# A nanobody on the helices of a head-tail connector protein

The starting design was a nanobody set against a mostly helical face of a head-tail connector protein from Dubosiella.

Target sequence, possibly one domain of the protein: MTPDEKYLDLLKSDLQRSGRNDQDEYLQELIEAAKEEIKGYGVKYTDSSDYTSVLVSYASFLFRSRAEMNYDRTMPRHLDRRIKQMIWKQVRDDE

Starting nanobody: EVQLVESGGGQVETGGSLRLSCQASGSTSSIAAMAWFRQRPGKEREFVATILIRMDDTTYGSSVKGRFTISRDNAKSTVYLQMNSLKPEDTAVYYCYALLREGSSWGQGTQVTVSS

Predicted structure:
Amino acid sequence: MTPDEKYLDLLKSDLQRSGRNDQDEYLQELIEAAKEEIKGYGVKYTDSSDYTSVLVSYASFLFRSRAEMNYDRTMPRHLDRRIKQMIWKQVRDDE
Amino acid sequence: EVQLVESGGGQVETGGSLRLSCQASGSTSSIAAMAWFRQRPGKEREFVATILIRMDDTTYGSSVKGRFTISRDNAKSTVYLQMNSLKPEDTAVYYCYALLREGSSWGQGTQVTVSS
Repeated sequence: MTPDEKYLDLLKSDLQRSGRNDQDEYLQELIEAAKEEIKGYGVKYTDSSDYTSVLVSYASFLFRSRAEMNYDRTMPRHLDRRIKQMIWKQVRDDE
Repeated sequence: EVQLVESGGGQVETGGSLRLSCQASGSTSSIAAMAWFRQRPGKEREFVATILIRMDDTTYGSSVKGRFTISRDNAKSTVYLQMNSLKPEDTAVYYCYALLREGSSWGQGTQVTVSS
């Protein structure tokens, strides 16, 4: 299973859409958007559960914001904290 | 590519203050975070402070918390380190660091010397 296939499966699970394939192209576009957004904040790709969790959570945030027609640019506080923690760790580890 | 140039280092008495500056140039829109590190004599380089650019949040090392403040100007190309209540233990070469969208960049360092 490729990383992108894993991300799609986890995103579907998070959205309670496991086993549905009717939105795969859209969900994959959200995953790509999430990769670019978190990269812009300073989150680097790693082969880790931490990166996967943040990526899927951000893609889920994008999905819910758009699907609910209450588009909000502010992410949930727990996701915000997770992203900050990853960036802080990256800065400290780069010494 | 981002280039970083520190300034504002020098000598100061214990209890005094200094303000360091770090000017970024080049592809500055790629900067995700800015930070200060220092290397005290005979010690390994250590984290001092960082500021997240898009998320606008700051974090400090435990030995400087409450005494040092990291900030940036409205132009967003310059980051500052305000150092108050300086101690001889703060004597070090201070380095500016930028976490980029791709990779990172370091400044050349500026010497801070705190005399008794």

The binder's CDR2 loop covered the target's Y41, I83, K84, I87 and W88. CDR3 reached the target's E36, K39, K44, V91 and D94, while the binder's framework residues F37 and W106 met target E95.

Every structure and outcome here is a computed prediction, with nothing measured in a lab. Numbering runs sequentially along each chain rather than following an antibody scheme. Swapped residues are always the binder's, and the partners they touch are the target's.

## CDR2 and CDR3 around W88 and V91

The first design carried T50->P/I51->A/T59->A/L100->T. T59 had rested on W88, T50 had grazed W88 and V91, L100 had brushed K44, and I51 had no steady partner. Predicted binding was far worse than at the start, with no reliable pose. Proline and a smaller residue at 51 may have disturbed the strand supporting CDR2.

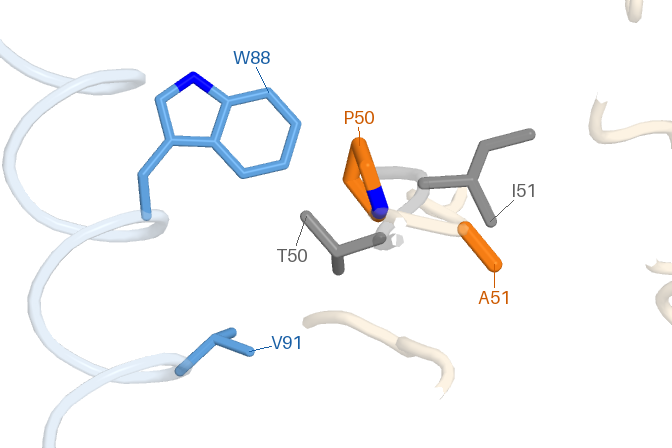
T50->P/I51->A laid onto the earlier pose near W88 and V91, with old side chains gray, new ones orange and target residues blue. Only one of the repeated predictions is pictured each time, with dashes for its possible hydrogen bonds; the discussion ignores those that don't recur across predictions.

Next came A33->V/D57->A/Y97->K. In CDR1, A33 had barely reached I87 and V91. D57 had touched W88 and formed a salt bridge with K84, while Y97 had touched V91 and hydrogen-bonded to D94. With these swaps, predicted binding improved, making this the current lead. V33 packed against V91, A57 still touched K84, and K97 paired with D94 and bonded to the backbone of V91 and D94. Better nonpolar packing and the new charge pair could both have helped.

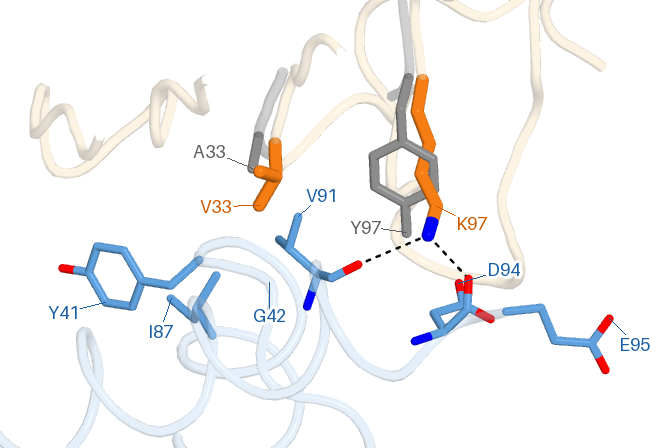
Y97->K and A33->V near target I87, V91 and D94.

L52->Y/L99->T/E102->Q changed a leucine on I87, another on K44 and V91, and a glutamate paired with K39. Modelled binding weakened sharply. Y52 gained a hydrogen bond to the K84 backbone, but T99 and Q102 hardly reached the target, and contacts with E37, W88 and R92 disappeared elsewhere. The bulky tyrosine may have shifted the binder.

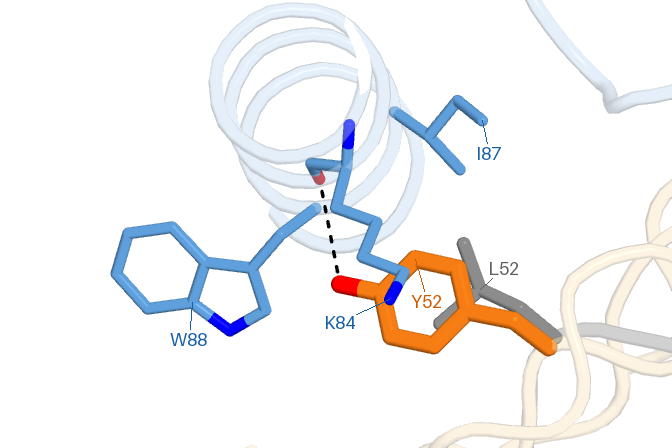
L52->Y beside target K84, I87 and W88.

In A32->V/R101->L/E102->D, the old alanine had skimmed G40, Y41 and G42, while R101 and E102 had formed salt bridges with E36 and K39. The design was predicted to bind about as well as the lead and was not kept. V32 packed on G40 and G42, and L101 on K39. Both bridges vanished, as did that of binder R54 with E37, so either they mattered little or the new packing compensated.

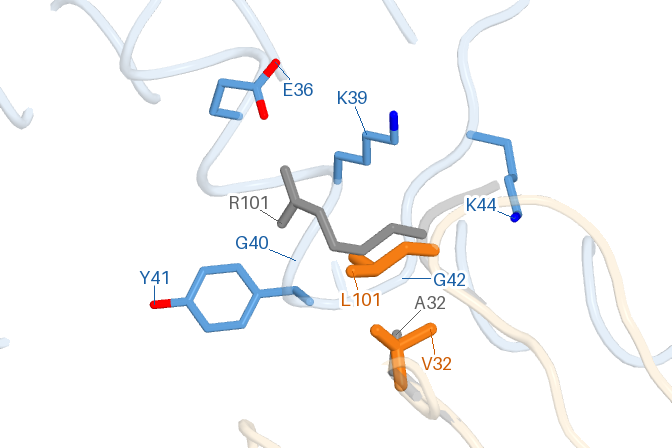
R101->L and A32->V near target E36, K39, G40 and G42.

A57->D/K97->Y/R101->G restored the starting residues facing K84 and D94 and removed the arginine facing E36 and K39. The prediction was a loss of affinity. D57 regained its salt bridge and Y97 its hydrogen bond, but G101 only brushed K44, and binder V33, F47 and T59 came away from V91, R92 and W88. Glycine may have loosened CDR3, though the reversions could also be responsible.

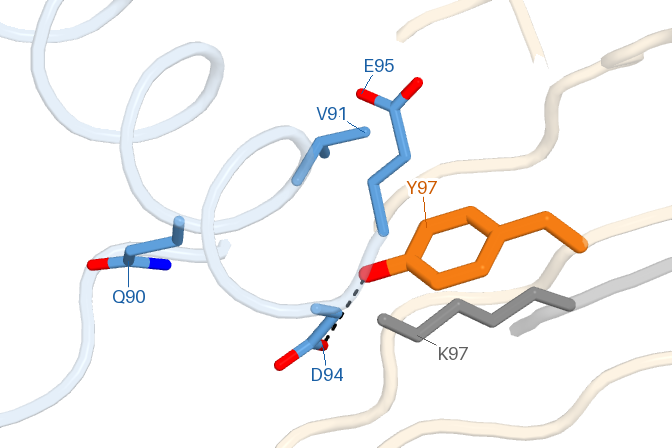
K97->Y beside target Q90, V91, D94 and E95.

## The patch between Y41 and K84

A35->L/L52->R/M55->E/L99->F replaced four nonpolar residues. A35 had grazed V91, L52 had touched I87, M55 had nestled among Y41, D80, I83 and K84, and L99 had met K44 and V91. Against the current lead, computed binding was far worse, and no dependable pose emerged. Burying new charges on a largely nonpolar patch is a plausible cause.

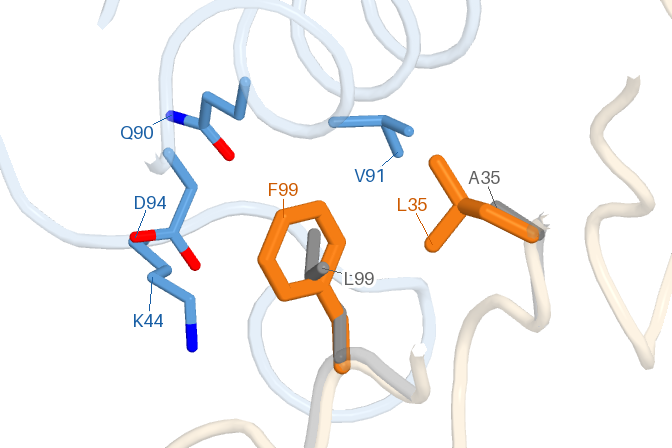
L99->F and A35->L laid onto the earlier pose near target K44, Q90, V91 and D94.

A35->G/L52->I/T59->Y altered a slight contact with V91 and firmer ones with I87 and W88. When these swaps entered the lead, predicted binding declined. I52 and Y59 each added packing on K84, but G35 had no steady partner, and binder K97 lost its bond to the V91 backbone. The contacts do not clearly explain the decline.

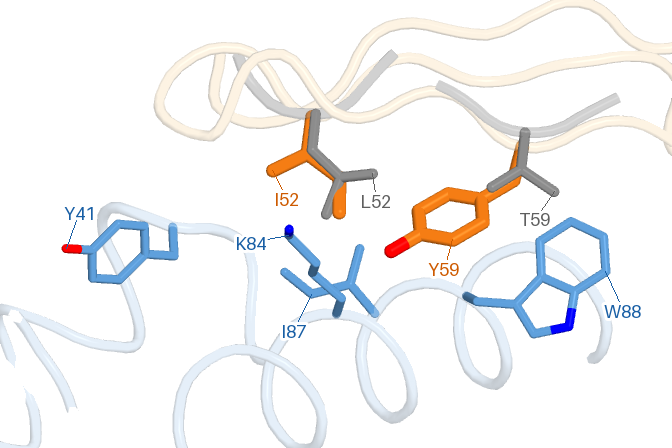
L52->I and T59->Y near target K84, I87 and W88.

A32->V/M55->E/T59->I/R101->W spanned all three loops, changing residues beside G42, within the Y41 patch, on W88 and paired with E36. Modelled binding weakened greatly, leaving no trustworthy pose. Suspicion again fell on glutamate at 55, which would sit near the target's acidic D80, although it was not tested alone.

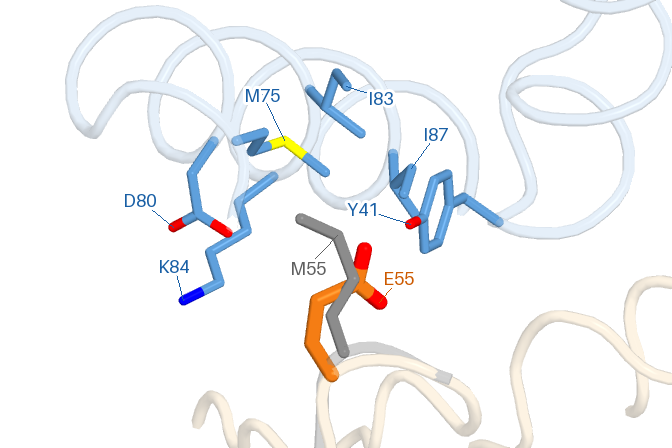
M55->E laid onto the earlier pose among target Y41, D80, I83 and K84.

The next design was A32->T/L52->I/S104->K. A32 had skimmed G40 through G42, L52 had packed on I87, and S104 had hydrogen-bonded to D94. It was predicted to bind better and became the current lead. T32 settled on Y41 and G42, I52 reached K84, I87 and W88, and K104 bonded to the E95 backbone, while binder K97 lost its backbone bond with D94. The branched side chains may have fitted more snugly, but I52 had also appeared in a weaker design.

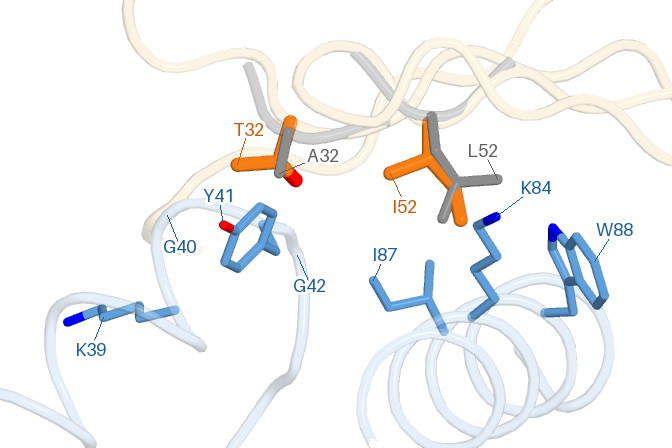
L52->I and A32->T near target Y41, G42, K84, I87 and W88.

T50->S/M55->V/R101->S/E102->A shortened a residue grazing W88 and V91, the methionine in the Y41 patch, and the partners of E36 and K39. A large loss of affinity was predicted, without a reliable pose. Valine is nonpolar but may lack the reach of methionine, and removing both salt bridges could have added to the cost.

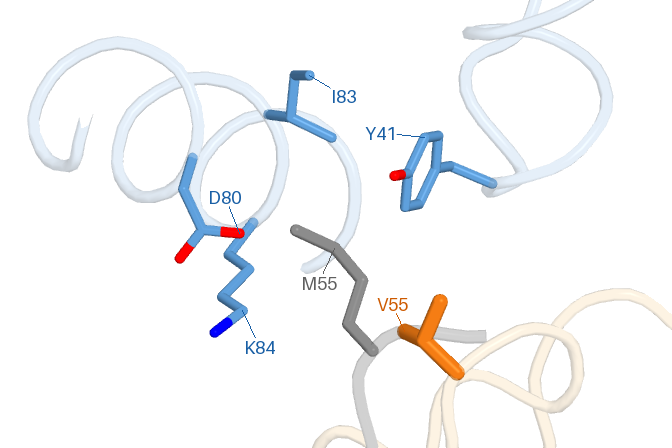
M55->V among target Y41, D80, I83 and K84.

## The rim from E36 to K44 and its neighbors

T32->Y/R54->G/E102->D changed the threonine on Y41 and G42, an arginine that lay over G40 and Y41 and paired with E37, and the partner of K39. Predicted binding fell far below the lead's. Y32 kept its packing and bonded to Q90, but G54 barely met Y41, D102 had no steady contact, and binder R101 let go of E36. The shorter side chains probably left this rim poorly covered.

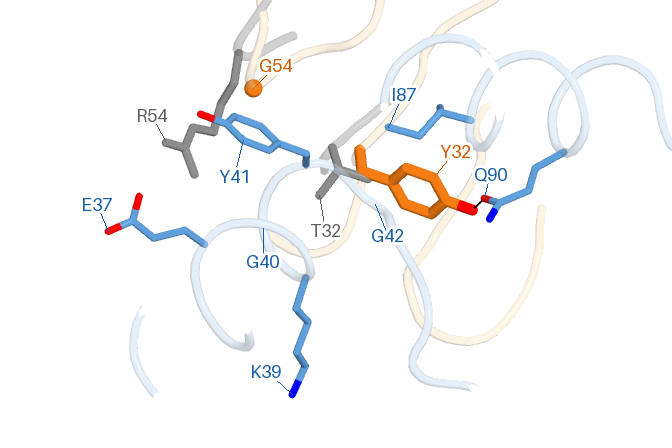
T32->Y and R54->G near target E37, G40, Y41, G42 and Q90.

R54->F/L99->R/R101->K replaced that same arginine, the leucine on V91, and the arginine facing E36 and K39. Once they were introduced, modelled binding declined. R99 made hydrogen bonds to G42 and Q90 and a salt bridge with D94, and K101 made a backbone bond with K44. However, F54 only skimmed G40 and Y41, and binder M55 lost D80. The new polar contacts apparently did not offset a looser CDR2.

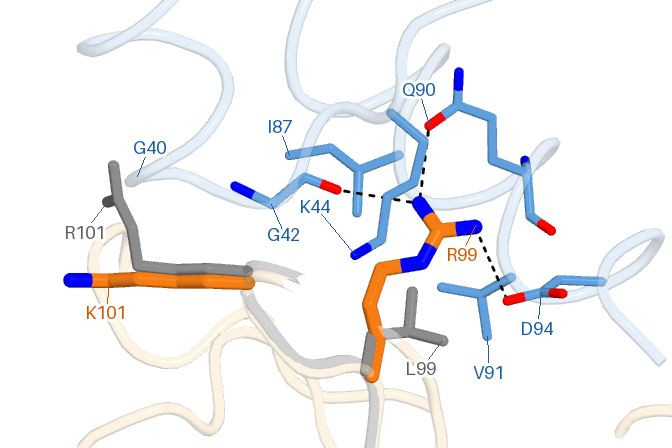
L99->R and R101->K near target G42, K44, Q90, V91 and D94.

M55->S/L99->I/K104->G altered the residues on the Y41 patch, V91 and the E95 backbone. Predicted binding weakened steeply, and the binder could not be placed with confidence. A small, polar serine would probably leave much of the methionine's site empty.

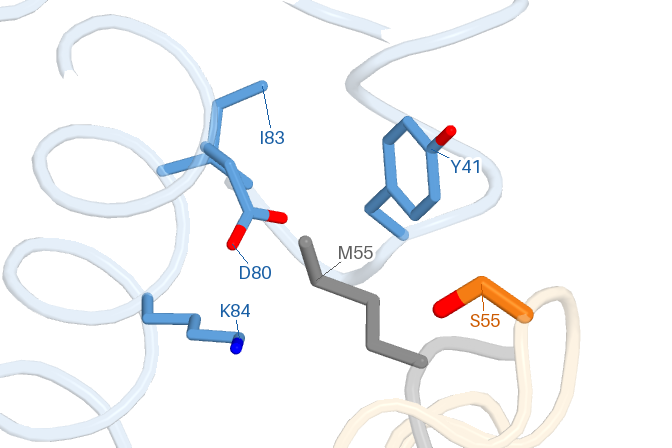
M55->S among target Y41, D80, I83 and K84.

Then came T50->S/I52->P/L100->F/R101->I. T50 had brushed W88 and V91, I52 had covered K84, I87 and W88, L100 had made a backbone bond with K44, and R101 had paired with E36. The design was expected to bind far worse and had no dependable pose. Proline restricts the backbone and may have distorted CDR2.

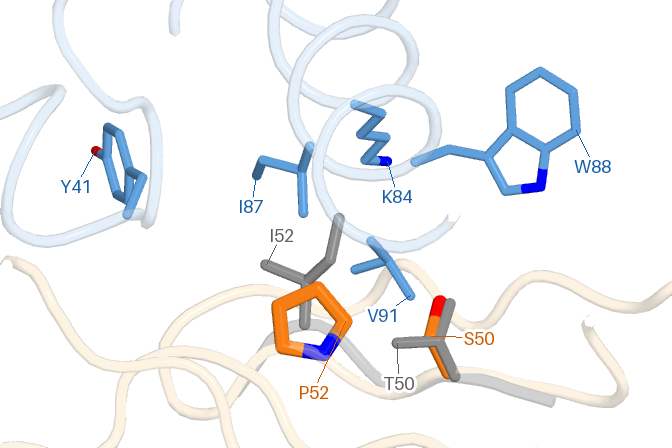
I52->P and T50->S near target K84, I87, W88 and V91.

T32->E/I52->L/A57->D/R101->E changed residues touching Y41 and G42, the I87 region, K84 and E36, respectively. The prediction was a heavy loss of affinity, with no settled pose. Since L52 and D57 had been tolerated at the start, the glutamates are likelier causes, particularly E101 facing the target's like-charged E36.

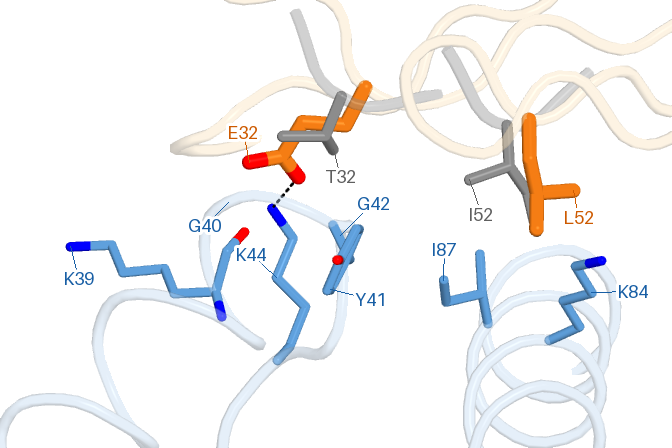
I52->L and T32->E near target Y41, G42, K84 and I87.

## Across the face from G42 to W88 and D94

In T59->F/R101->S/G103->S, T59 had rested on W88, R101 had met E36 and K39, and G103 had made a backbone bond with K44. Computed binding was roughly equivalent, so the lead stayed. F59 covered K84 and W88, S101 still touched K39, and S103 had no steady partner. The E36 and E37 salt bridges again seemed dispensable, perhaps offset by the aromatic packing.

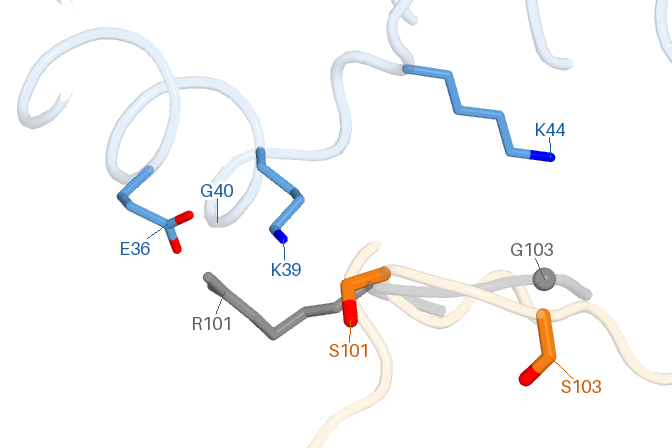
R101->S and G103->S near target E36, K39, G40 and K44.

T32->R/V33->D/A57->M replaced small residues on Y41 and G42, on V91 and on K84. With these in place, predicted binding dropped sharply and no reliable pose remained. Aspartate would be a poor partner for the nonpolar V91, and the two longer side chains may have crowded the interface.

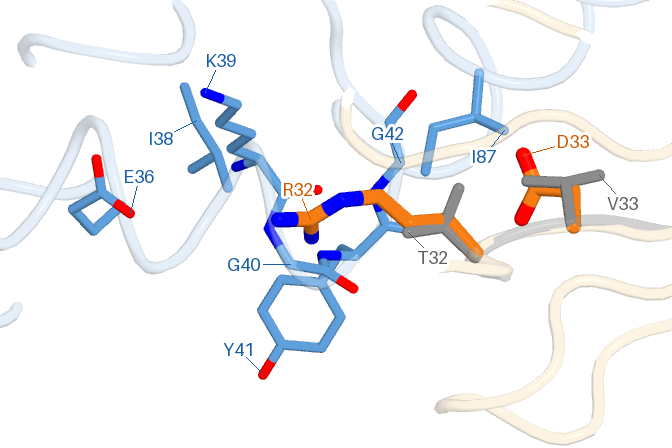
V33->D and T32->R laid onto the earlier pose near target K39, Y41, G42 and I87.

Another design carried I53->L/T59->F/K97->Y/L99->S. I53 had no steady partner, T59 had touched W88, K97 had bonded to the V91 backbone, and L99 had packed on V91. Modelled binding improved, and this became the current lead. F59 covered K84 and W88, and binder F47 joined it on W88. Y97 packed on V91 and bonded to D94, S99 bonded to K44, and L53 stayed out of contact. The aromatic packing and new hydrogen bonds may have outweighed losses that included the E37 salt bridge, though no single swap can take the credit.

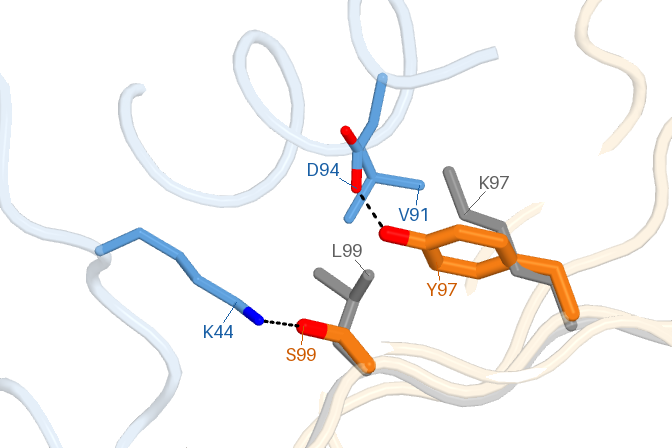
K97->Y and L99->S beside target K44, V91 and D94.

T32->I/R54->K/S99->F changed the threonine on G42, the arginine over G40 and Y41, and the serine bonded to K44. The design was predicted to bind far worse. I32 kept G42, K54 held only Y41, and F99 spread across K44, Q90, V91 and D94. Meanwhile, binder F37 and F47 lost V91 and R92, and Y97 lost its bond to D94, suggesting that the new ring displaced its neighbors.

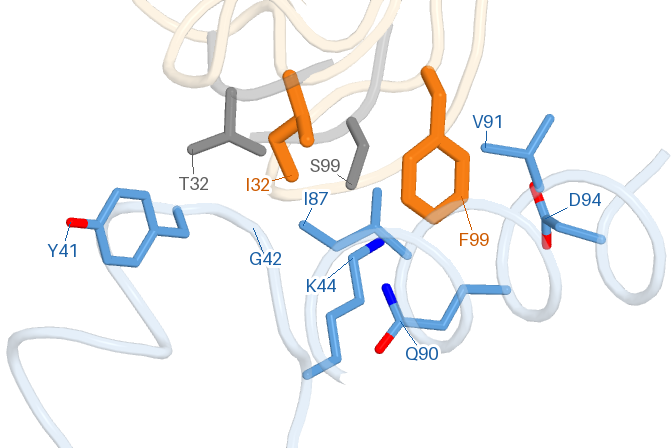
T32->I and S99->F near target G42, K44, Q90, V91 and D94.

## The whole interface

The best design combined A32->T/A33->V/L52->I/I53->L/D57->A/T59->F/L99->S/S104->K, with position 97 back at its original tyrosine. It was predicted to bind far better than the start, with a confidently modelled interface.

Final nanobody: EVQLVESGGGQVETGGSLRLSCQASGSTSSITVMAWFRQRPGKEREFVATIILRMDATFYGSSVKGRFTISRDNAKSTVYLQMNSLKPEDTAVYYCYASLREGKSWGQGTQVTVSS

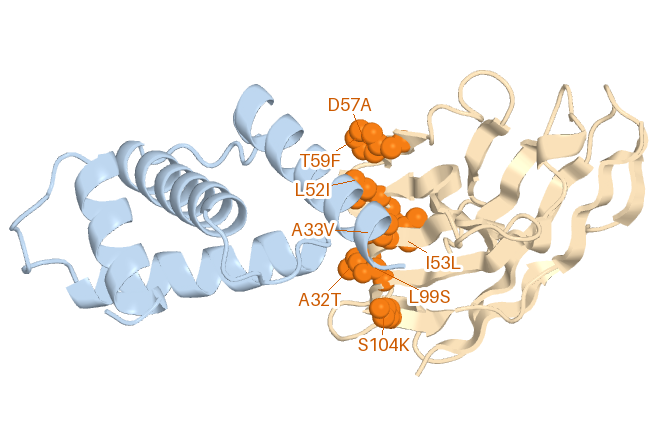
The final complex, with the target pale blue, the binder pale orange and side chains that differ from the start as orange spheres.

The predictions favor nonpolar cover for the target's helical face: binder M55 among Y41, D80, I83 and K84, I52 on I87, a small A57 beside K84, F47 and F59 on W88, and V33 and Y97 on V91. Around that core, they favor a compact T32 by the target's G42, R54 over G40 and Y41, S99 bonded to K44, and K104 paired with D94. The salt bridges to the target's E36, E37 and K39 appeared more negotiable.

Because swaps came in groups, the cautions are inferences. Every design that replaced binder M55 lost its pose, and every one that replaced R54 was predicted to bind less well. The predictions also argue against proline in CDR2, new charges at binder positions 32, 33 and 55, and phenylalanine or arginine at 99, even where the larger side chain touches more of the target.